Biochemist: A tyrosine on a strand of 7,8-dihydroneopterin aldolase from Bacteroidota offers a binder its ring, its hydroxyl and its backbone. That enzyme is our target, and the starting design is a 68-residue minibinder with three helices.

Target: MFTIQLNKMFFYAYHGVHKEETIVGTNFEVSVSISFDANKRVEKLSDTINYVSVYEIVKLKFATPEKLLETLAQNIAAAIYLIDNRINNIKISIAKLNAPIVNFVGEIGVTFEENY

Starting design: SEKERLLARQRELHEKIRKAPEKIYKKKKEEGLEDPKFLEKYGNSPDMREDDRLQRENAEVYRKYKAQ

Folding the sequences together gives this model.
Amino acid sequence: MFTIQLNKMFFYAYHGVHKEETIVGTNFEVSVSISFDANKRVEKLSDTINYVSVYEIVKLKFATPEKLLETLAQNIAAAIYLIDNRINNIKISIAKLNAPIVNFVGEIGVTFEENY
Amino acid sequence: SEKERLLARQRELHEKIRKAPEKIYKKKKEEGLEDPKFLEKYGNSPDMREDDRLQRENAEVYRKYKAQ
């Protein structure tokens, strides 16, 4: 079993329910881990998961504002799973950088994991 | 100052990034395709390349700003 990682993808986007988030926007950092069963020795591109396609899906989904990061993560996972039925696990981490929370210093994010 | 220049560039980029999805979403809705099939057909379209370019530049400007 292999796990493909796309770590520390960076996007500016407008997810959230707070006015500053939806109008001004926020920087996000996203990481995705995809596990799959190759069922044979991996020698060709078709024997693995197309991680360029995974990146493009993440990019497309971040362009669509969502109110909740949990919903965003679920939608990304659903879209990634459509790429290849050999996928058996997807883990997504989304961090909102500089969240507009009074007296808060740090990052807020979600991690979503699903087995298929 | 360099910091002020980078902030001004960020504002300019963010305005363009806000508007970029409109054309992409209109086309996606018209096609009715699932995301992988939509990207297979339109992933290299001018609108998609422009959005990608804006996001890459924003990442570079952000990195430079944080280094100030």

Structural biologist: That tyrosine is target Y12, which hydrogen-bonds with binder H14 and Q55. Every structure and effect we discuss is predicted, and none comes from measurement.

Biochemist: Binder R9, on helix 1, has no lasting contact with the target. If R9→K were the only difference, would predicted binding stay the same?

Structural biologist: Yes, about the same. Lysine keeps the charge and likewise finds no steady partner, so R9 stays.

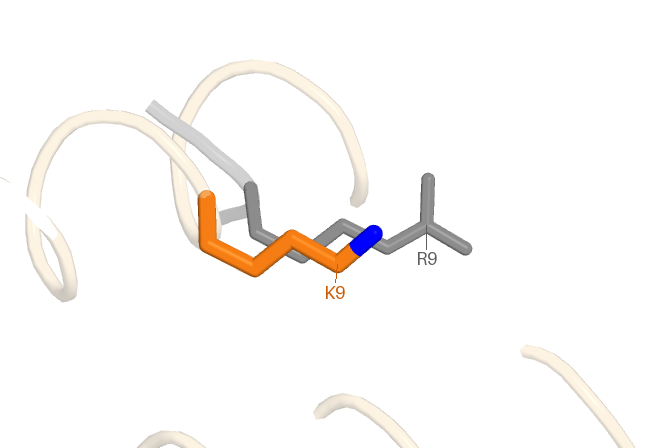
R9→K, with the old side chain gray and the new one orange; target residues, blue in close-ups, are too distant to appear here. Here and below, any dashes link polar atoms that lie close in one sampled model; the text follows the consensus of the predictions, so the two can differ.

Biochemist: Neighbouring Q10 also lacks a steady contact. Is Q10→M something I'd regret ordering?

Structural biologist: Not really; computed binding is essentially unchanged. Methionine doesn't engage the target either, and we keep the starting design.

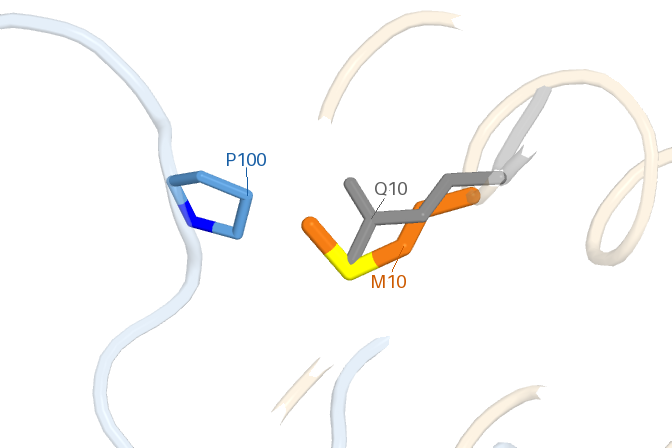
Q10→M, shown with target P100.

Biochemist: Binder Y62, on helix 3, rests against target F10, N27 and L97. Could you tell me whether Y62→G makes a weaker binder?

Structural biologist: Yes, it is predicted to be weaker. The mutant can't be placed reliably on the target, so its contacts are unknown. Glycine probably leaves that patch uncovered and may loosen the helix. Y62 stays.

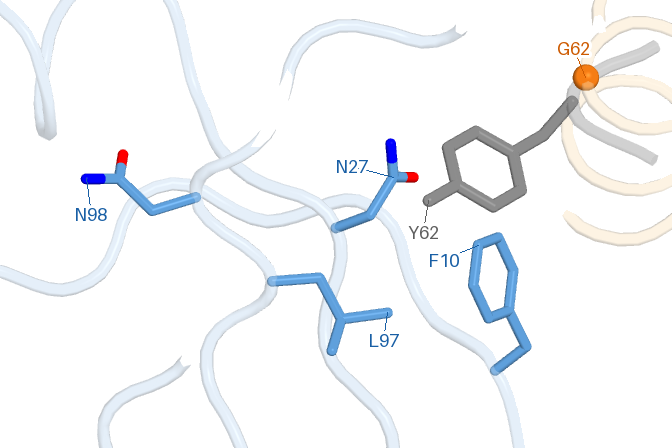
Y62→G, with target F10, N27, L97 and N98.

Biochemist: Binder Y25, on helix 1, lies against target T64. With Y25→N alone, would binding remain the same?

Structural biologist: No, predicted binding increases greatly. Asparagine hydrogen-bonds to target T64 and the backbone of A63, so a short amide seems to suit these polar groups at the end of a target helix. Binder R18 also gains a hydrogen bond to the target's T22 backbone, and binder M48 meets target L60. This becomes the best design so far.

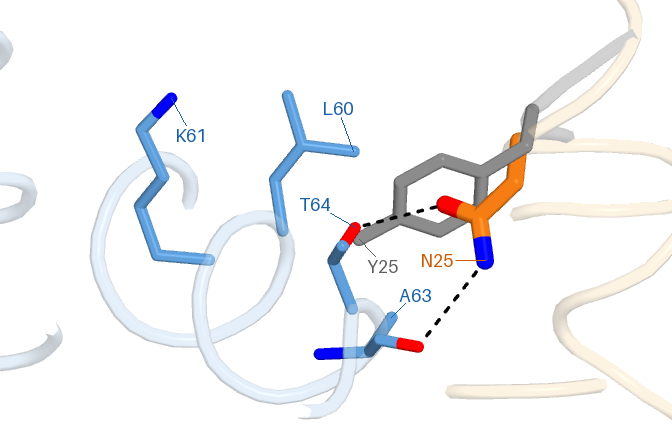
Y25→N, with target L60, K61, A63 and T64.

Biochemist: In that design, R18 on helix 1 contacts target Y14 and I23 and hydrogen-bonds to the backbones of T22 and I23. Would I regret ordering R18→A?

Structural biologist: Probably; modelled binding gets worse. Alanine retains only the Y14 contact, and binder M48 leaves target L60. Losing arginine's reach and hydrogen bonds is the likely cost, so R18 stays.

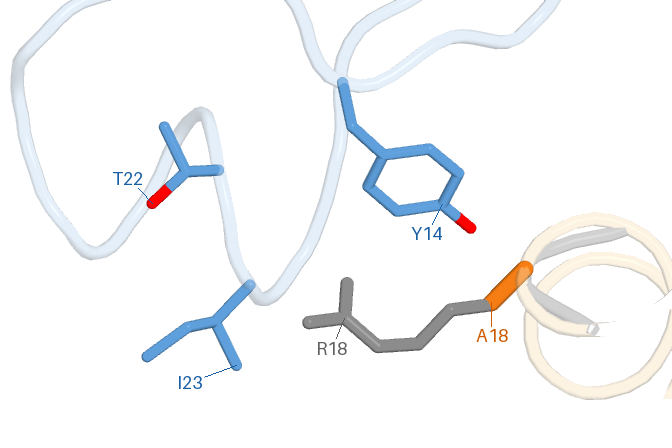
R18→A, with target Y14, T22 and I23.

Biochemist: Binder P36, on helix 2, touches target L82. Does P36→L make this a weaker binder?

Structural biologist: Not weaker, just about equivalent in the predictions. Leucine reaches target I57 and I83 as well as L82, but binder E34, D35 and M48 lose contact with target L82, A79 and L60, respectively. The gains and losses may cancel, and P36 stays.

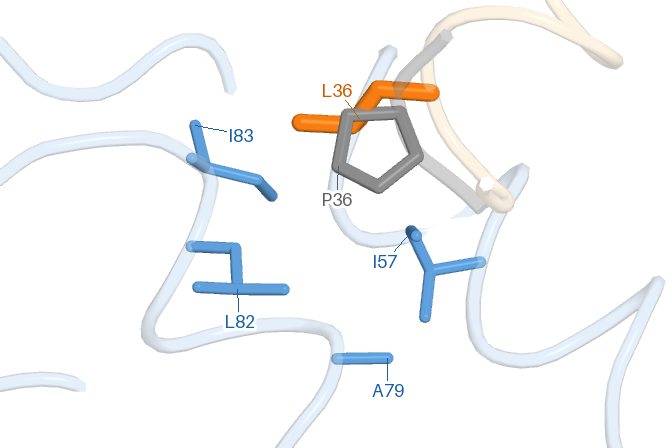
P36→L, with target I57, A79, L82 and I83.

Biochemist: Next door, binder D35 sits against target L60 and A79 and forms a salt bridge with K61. If D35→M were the only change, would binding hold steady?

Structural biologist: No, it is expected to decrease. Methionine touches target I57, L60, K61 and A79 but cannot form the salt bridge, and contacts shift at binder R18 and K28. Pairing the charge appears more valuable than extra hydrophobic contact, so we keep D35.

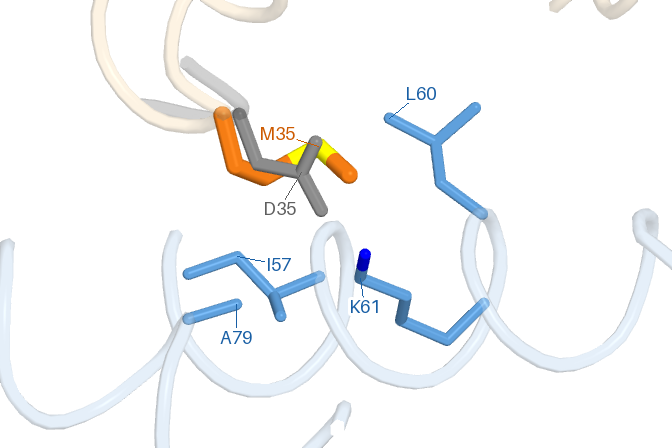
D35→M, with target I57, L60, K61 and A79.

Biochemist: Back to binder R18, with its contacts to target Y14, T22 and I23. Is R18→L an order I'd regret?

Structural biologist: Probably; predicted binding gets much worse. Leucine only grazes Y14, and its side chain cannot hydrogen-bond to the target backbone. Like alanine, it suggests a need for a long polar residue, though the contacts don't explain the size of this drop. R18 remains.

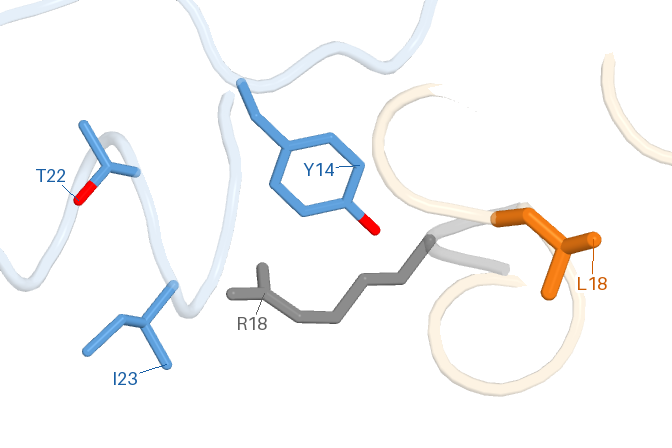
R18→L, with target Y14, T22 and I23.

Biochemist: Binder F38, on helix 2, leans on target L60. I wonder whether F38→I makes a weaker binder.

Structural biologist: Yes, a far weaker one, as modelled. Isoleucine has no steady target contact, perhaps because its shorter, branched shape cannot reach as the ring does. Binder I24, Y42 and M48 gain contacts while N25, K28 and E34 lose some, suggesting a wider rearrangement. We keep F38.

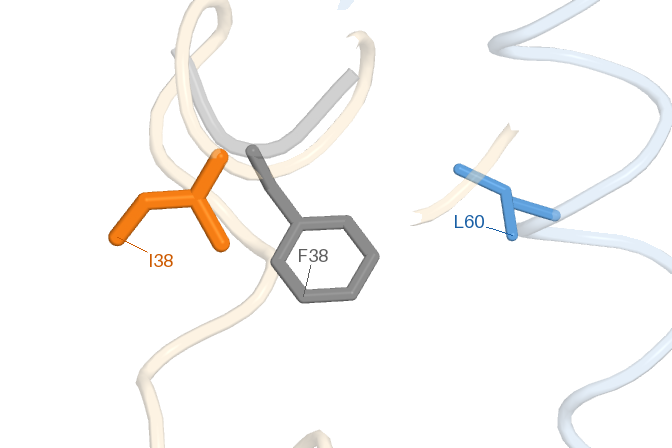
F38→I, with target L60.

Biochemist: Binder K28, on helix 1, touches target L60 and lies near the similarly charged K61. Would binding remain the same with only K28→D?

Structural biologist: No, computed binding falls sharply. Aspartate hardly reaches L60. Binder L33 and Y42 now contact that leucine, but binder D35 loses both its L60 contact and its salt bridge to target K61. Another acid here may disturb that existing pair. K28 stays.

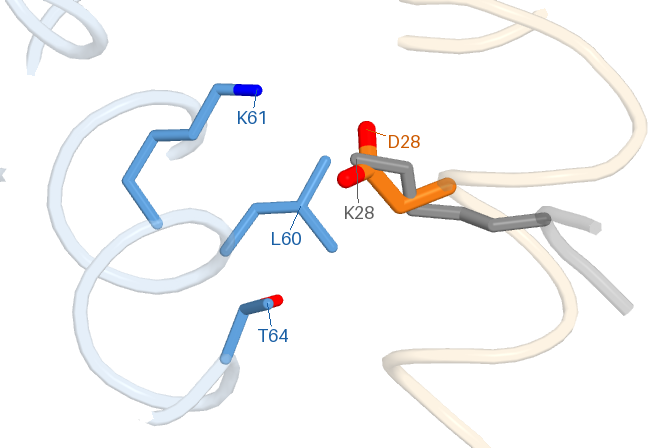
K28→D, with target L60, K61 and T64.

Biochemist: Returning to binder Y62, against target F10, N27 and L97, would I regret ordering Y62→H?

Structural biologist: Not really; predicted binding is about unchanged. Histidine keeps only the F10 contact. Taken with glycine, that suggests a ring against F10 supplies much of what matters here. We continue with Y62.

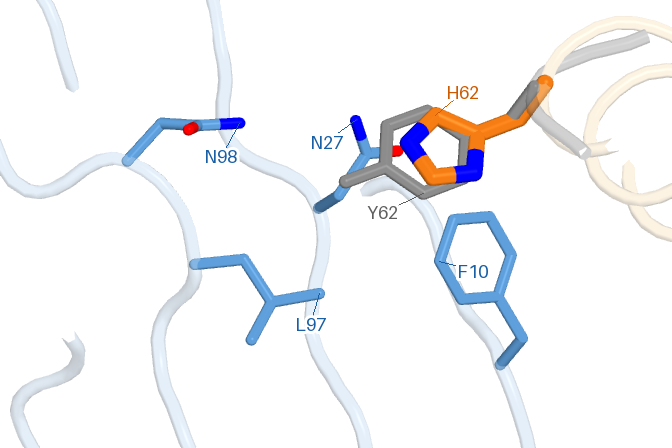
Y62→H, with target F10, N27, L97 and N98.

Biochemist: Binder P21, within helix 1, touches target A63. Can you tell me if P21→Q weakens binding?

Structural biologist: It is predicted to strengthen it, in fact. Glutamine keeps the A63 contact and hydrogen-bonds to the backbone of target Y12. That bond may be the reason, and removing proline may also ease the helix. Binder N25 and Q55 gain packing, although I17 leaves target Y12 and binder R18 loses its bonds to the target backbone. Q21 joins N25 in the best design so far.

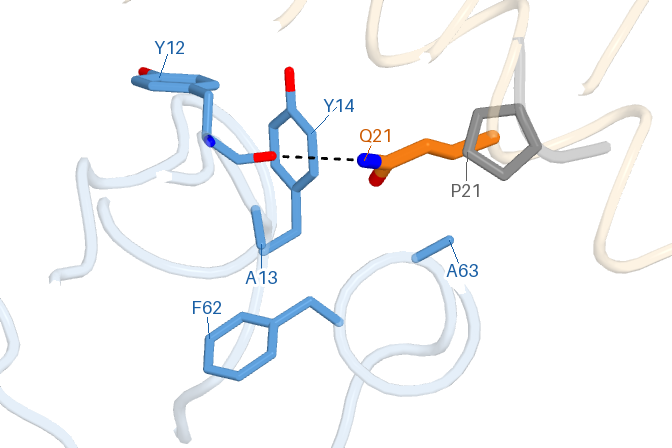
P21→Q, with target Y12, A13, Y14, F62 and A63.

Biochemist: Binder L39, on helix 2, nestles against target E56, I57 and L60. If L39→I were the only difference from that design, would binding stay the same?

Structural biologist: Yes, it is expected to stay about the same. Isoleucine meets the same residues, so this spot seems to accept either hydrophobic shape. L39 is retained.

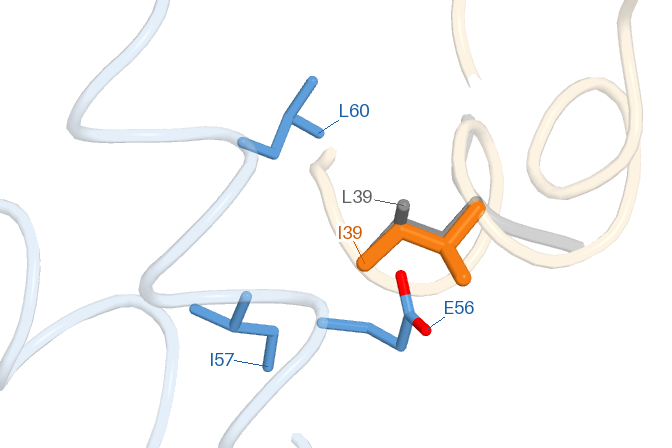
L39→I, with target E56, I57 and L60.

Biochemist: Binder Q21 now touches target A63 and bonds to the Y12 backbone. Is Q21→K a substitution I'd regret?

Structural biologist: Probably; modelled binding gets worse. Lysine lies against target Y14 and A63 and bonds to the F62 backbone instead. As with proline, the bond to Y12 is absent, which suggests that this particular partner matters. Q21 stays.

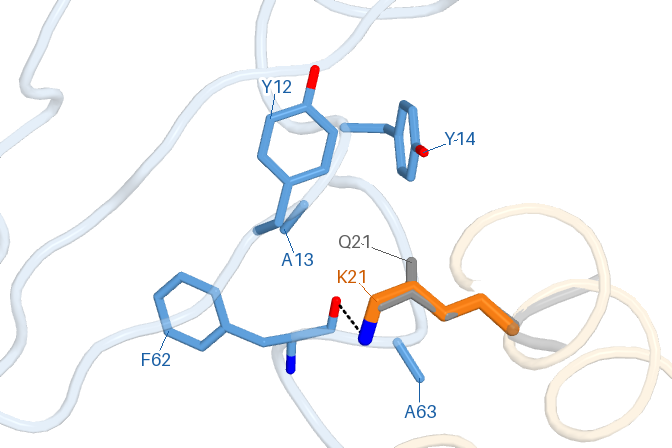
Q21→K, with target Y12, A13, Y14, F62 and A63.

Biochemist: Binder D52, on helix 3, forms a salt bridge with target K59. Would D52→E make a weaker binder?

Structural biologist: Not weaker, just comparable by prediction. Glutamate preserves the bridge, and the flexible lysine probably accommodates its extra length. We keep D52.

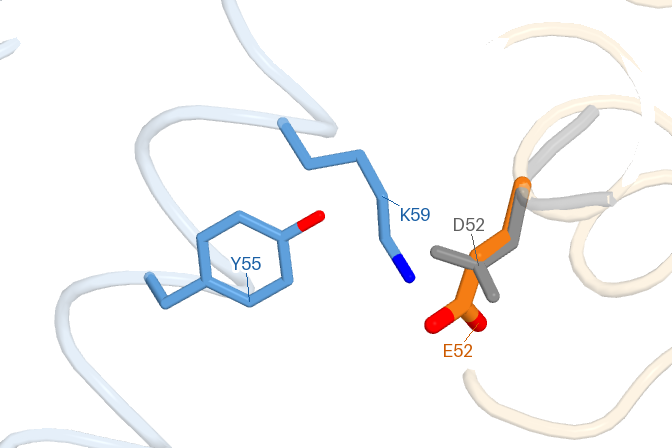
D52→E, with target Y55 and K59.

Biochemist: In the best design so far, binder K28 touches target L60, sits near K61 and also hydrogen-bonds to T64. With just K28→S, would binding remain the same?

Structural biologist: Yes, computed binding is about the same. Serine makes no lasting contact, while binder R18 regains packing and a backbone hydrogen bond with target I23. Lysine's contacts may be roughly offset by repulsion from K61, making it cheap to lose. The substitution isn't carried forward.

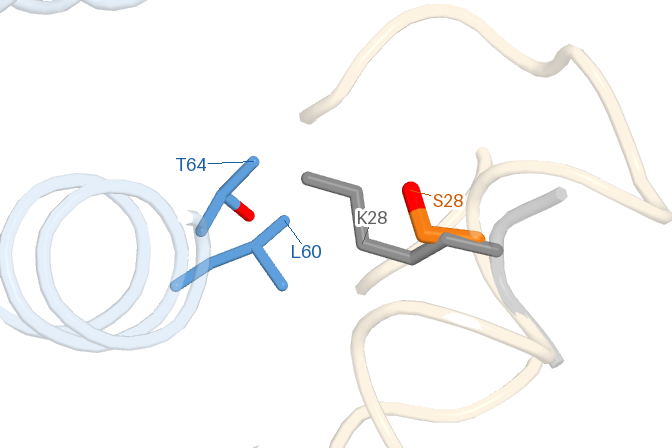
K28→S, with target L60 and T64.

Biochemist: For that same lysine, beside target L60, K61 and T64, would I regret ordering K28→Y?

Structural biologist: No, it improves predicted binding. Tyrosine lies across L60 and T64 and hydrogen-bonds to K61. It plausibly supplies packing that serine and aspartate cannot, with no charge to repel K61 or disturb its salt bridge. Binder I24 also meets target A63, though binder N25 loses its hydrogen bonds and D35 some packing against K61. This substitution is kept.

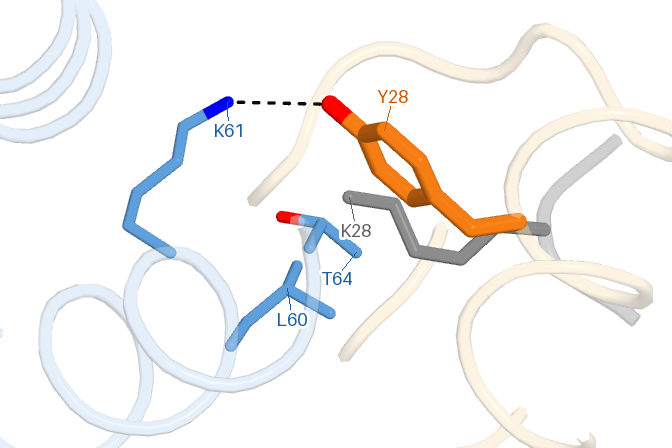
K28→Y, with target L60, K61 and T64.

Biochemist: Which design comes out best overall?

Structural biologist: The P21→Q/Y25→N/K28→Y mutant, which has a confidently modelled interface and is predicted to bind far better than the start.

Final design: SEKERLLARQRELHEKIRKAQEKINKKYKEEGLEDPKFLEKYGNSPDMREDDRLQRENAEVYRKYKAQ

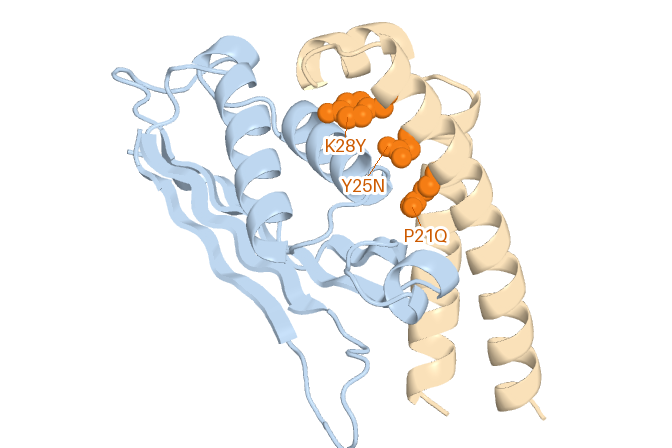
The whole final complex, with the target pale blue, the binder pale orange and the side chains of P21→Q/Y25→N/K28→Y as orange spheres.

Biochemist: So what does this target want from a binder?

Structural biologist: Along helix 1, the predictions favor side chains that reach the target's backbone: arginine at 18 for T22 and I23, and glutamine at 21 for Y12. They favor asparagine at 25 beside target T64, although its hydrogen bonds don't persist in the final design, so its smaller size may also matter. At 28 they prefer tyrosine, which covers target L60 while bonding to K61.

On helix 2, they favor aspartate at 35 for target K61, phenylalanine at 38 against L60, and leucine or isoleucine at 39. On helix 3, they favor a ring at 62 against target F10 and accept either acid at 52 for K59. Binder H14, Q55 and N58 also hydrogen-bond to the target, but no mutant tests them.

The predictions argue against alanine or leucine at binder position 18, lysine at 21, aspartate at 28, methionine at 35, isoleucine at 38 and glycine at 62. They favor adding contacts that leave the salt bridge to target K61 and the packing around L60 in place.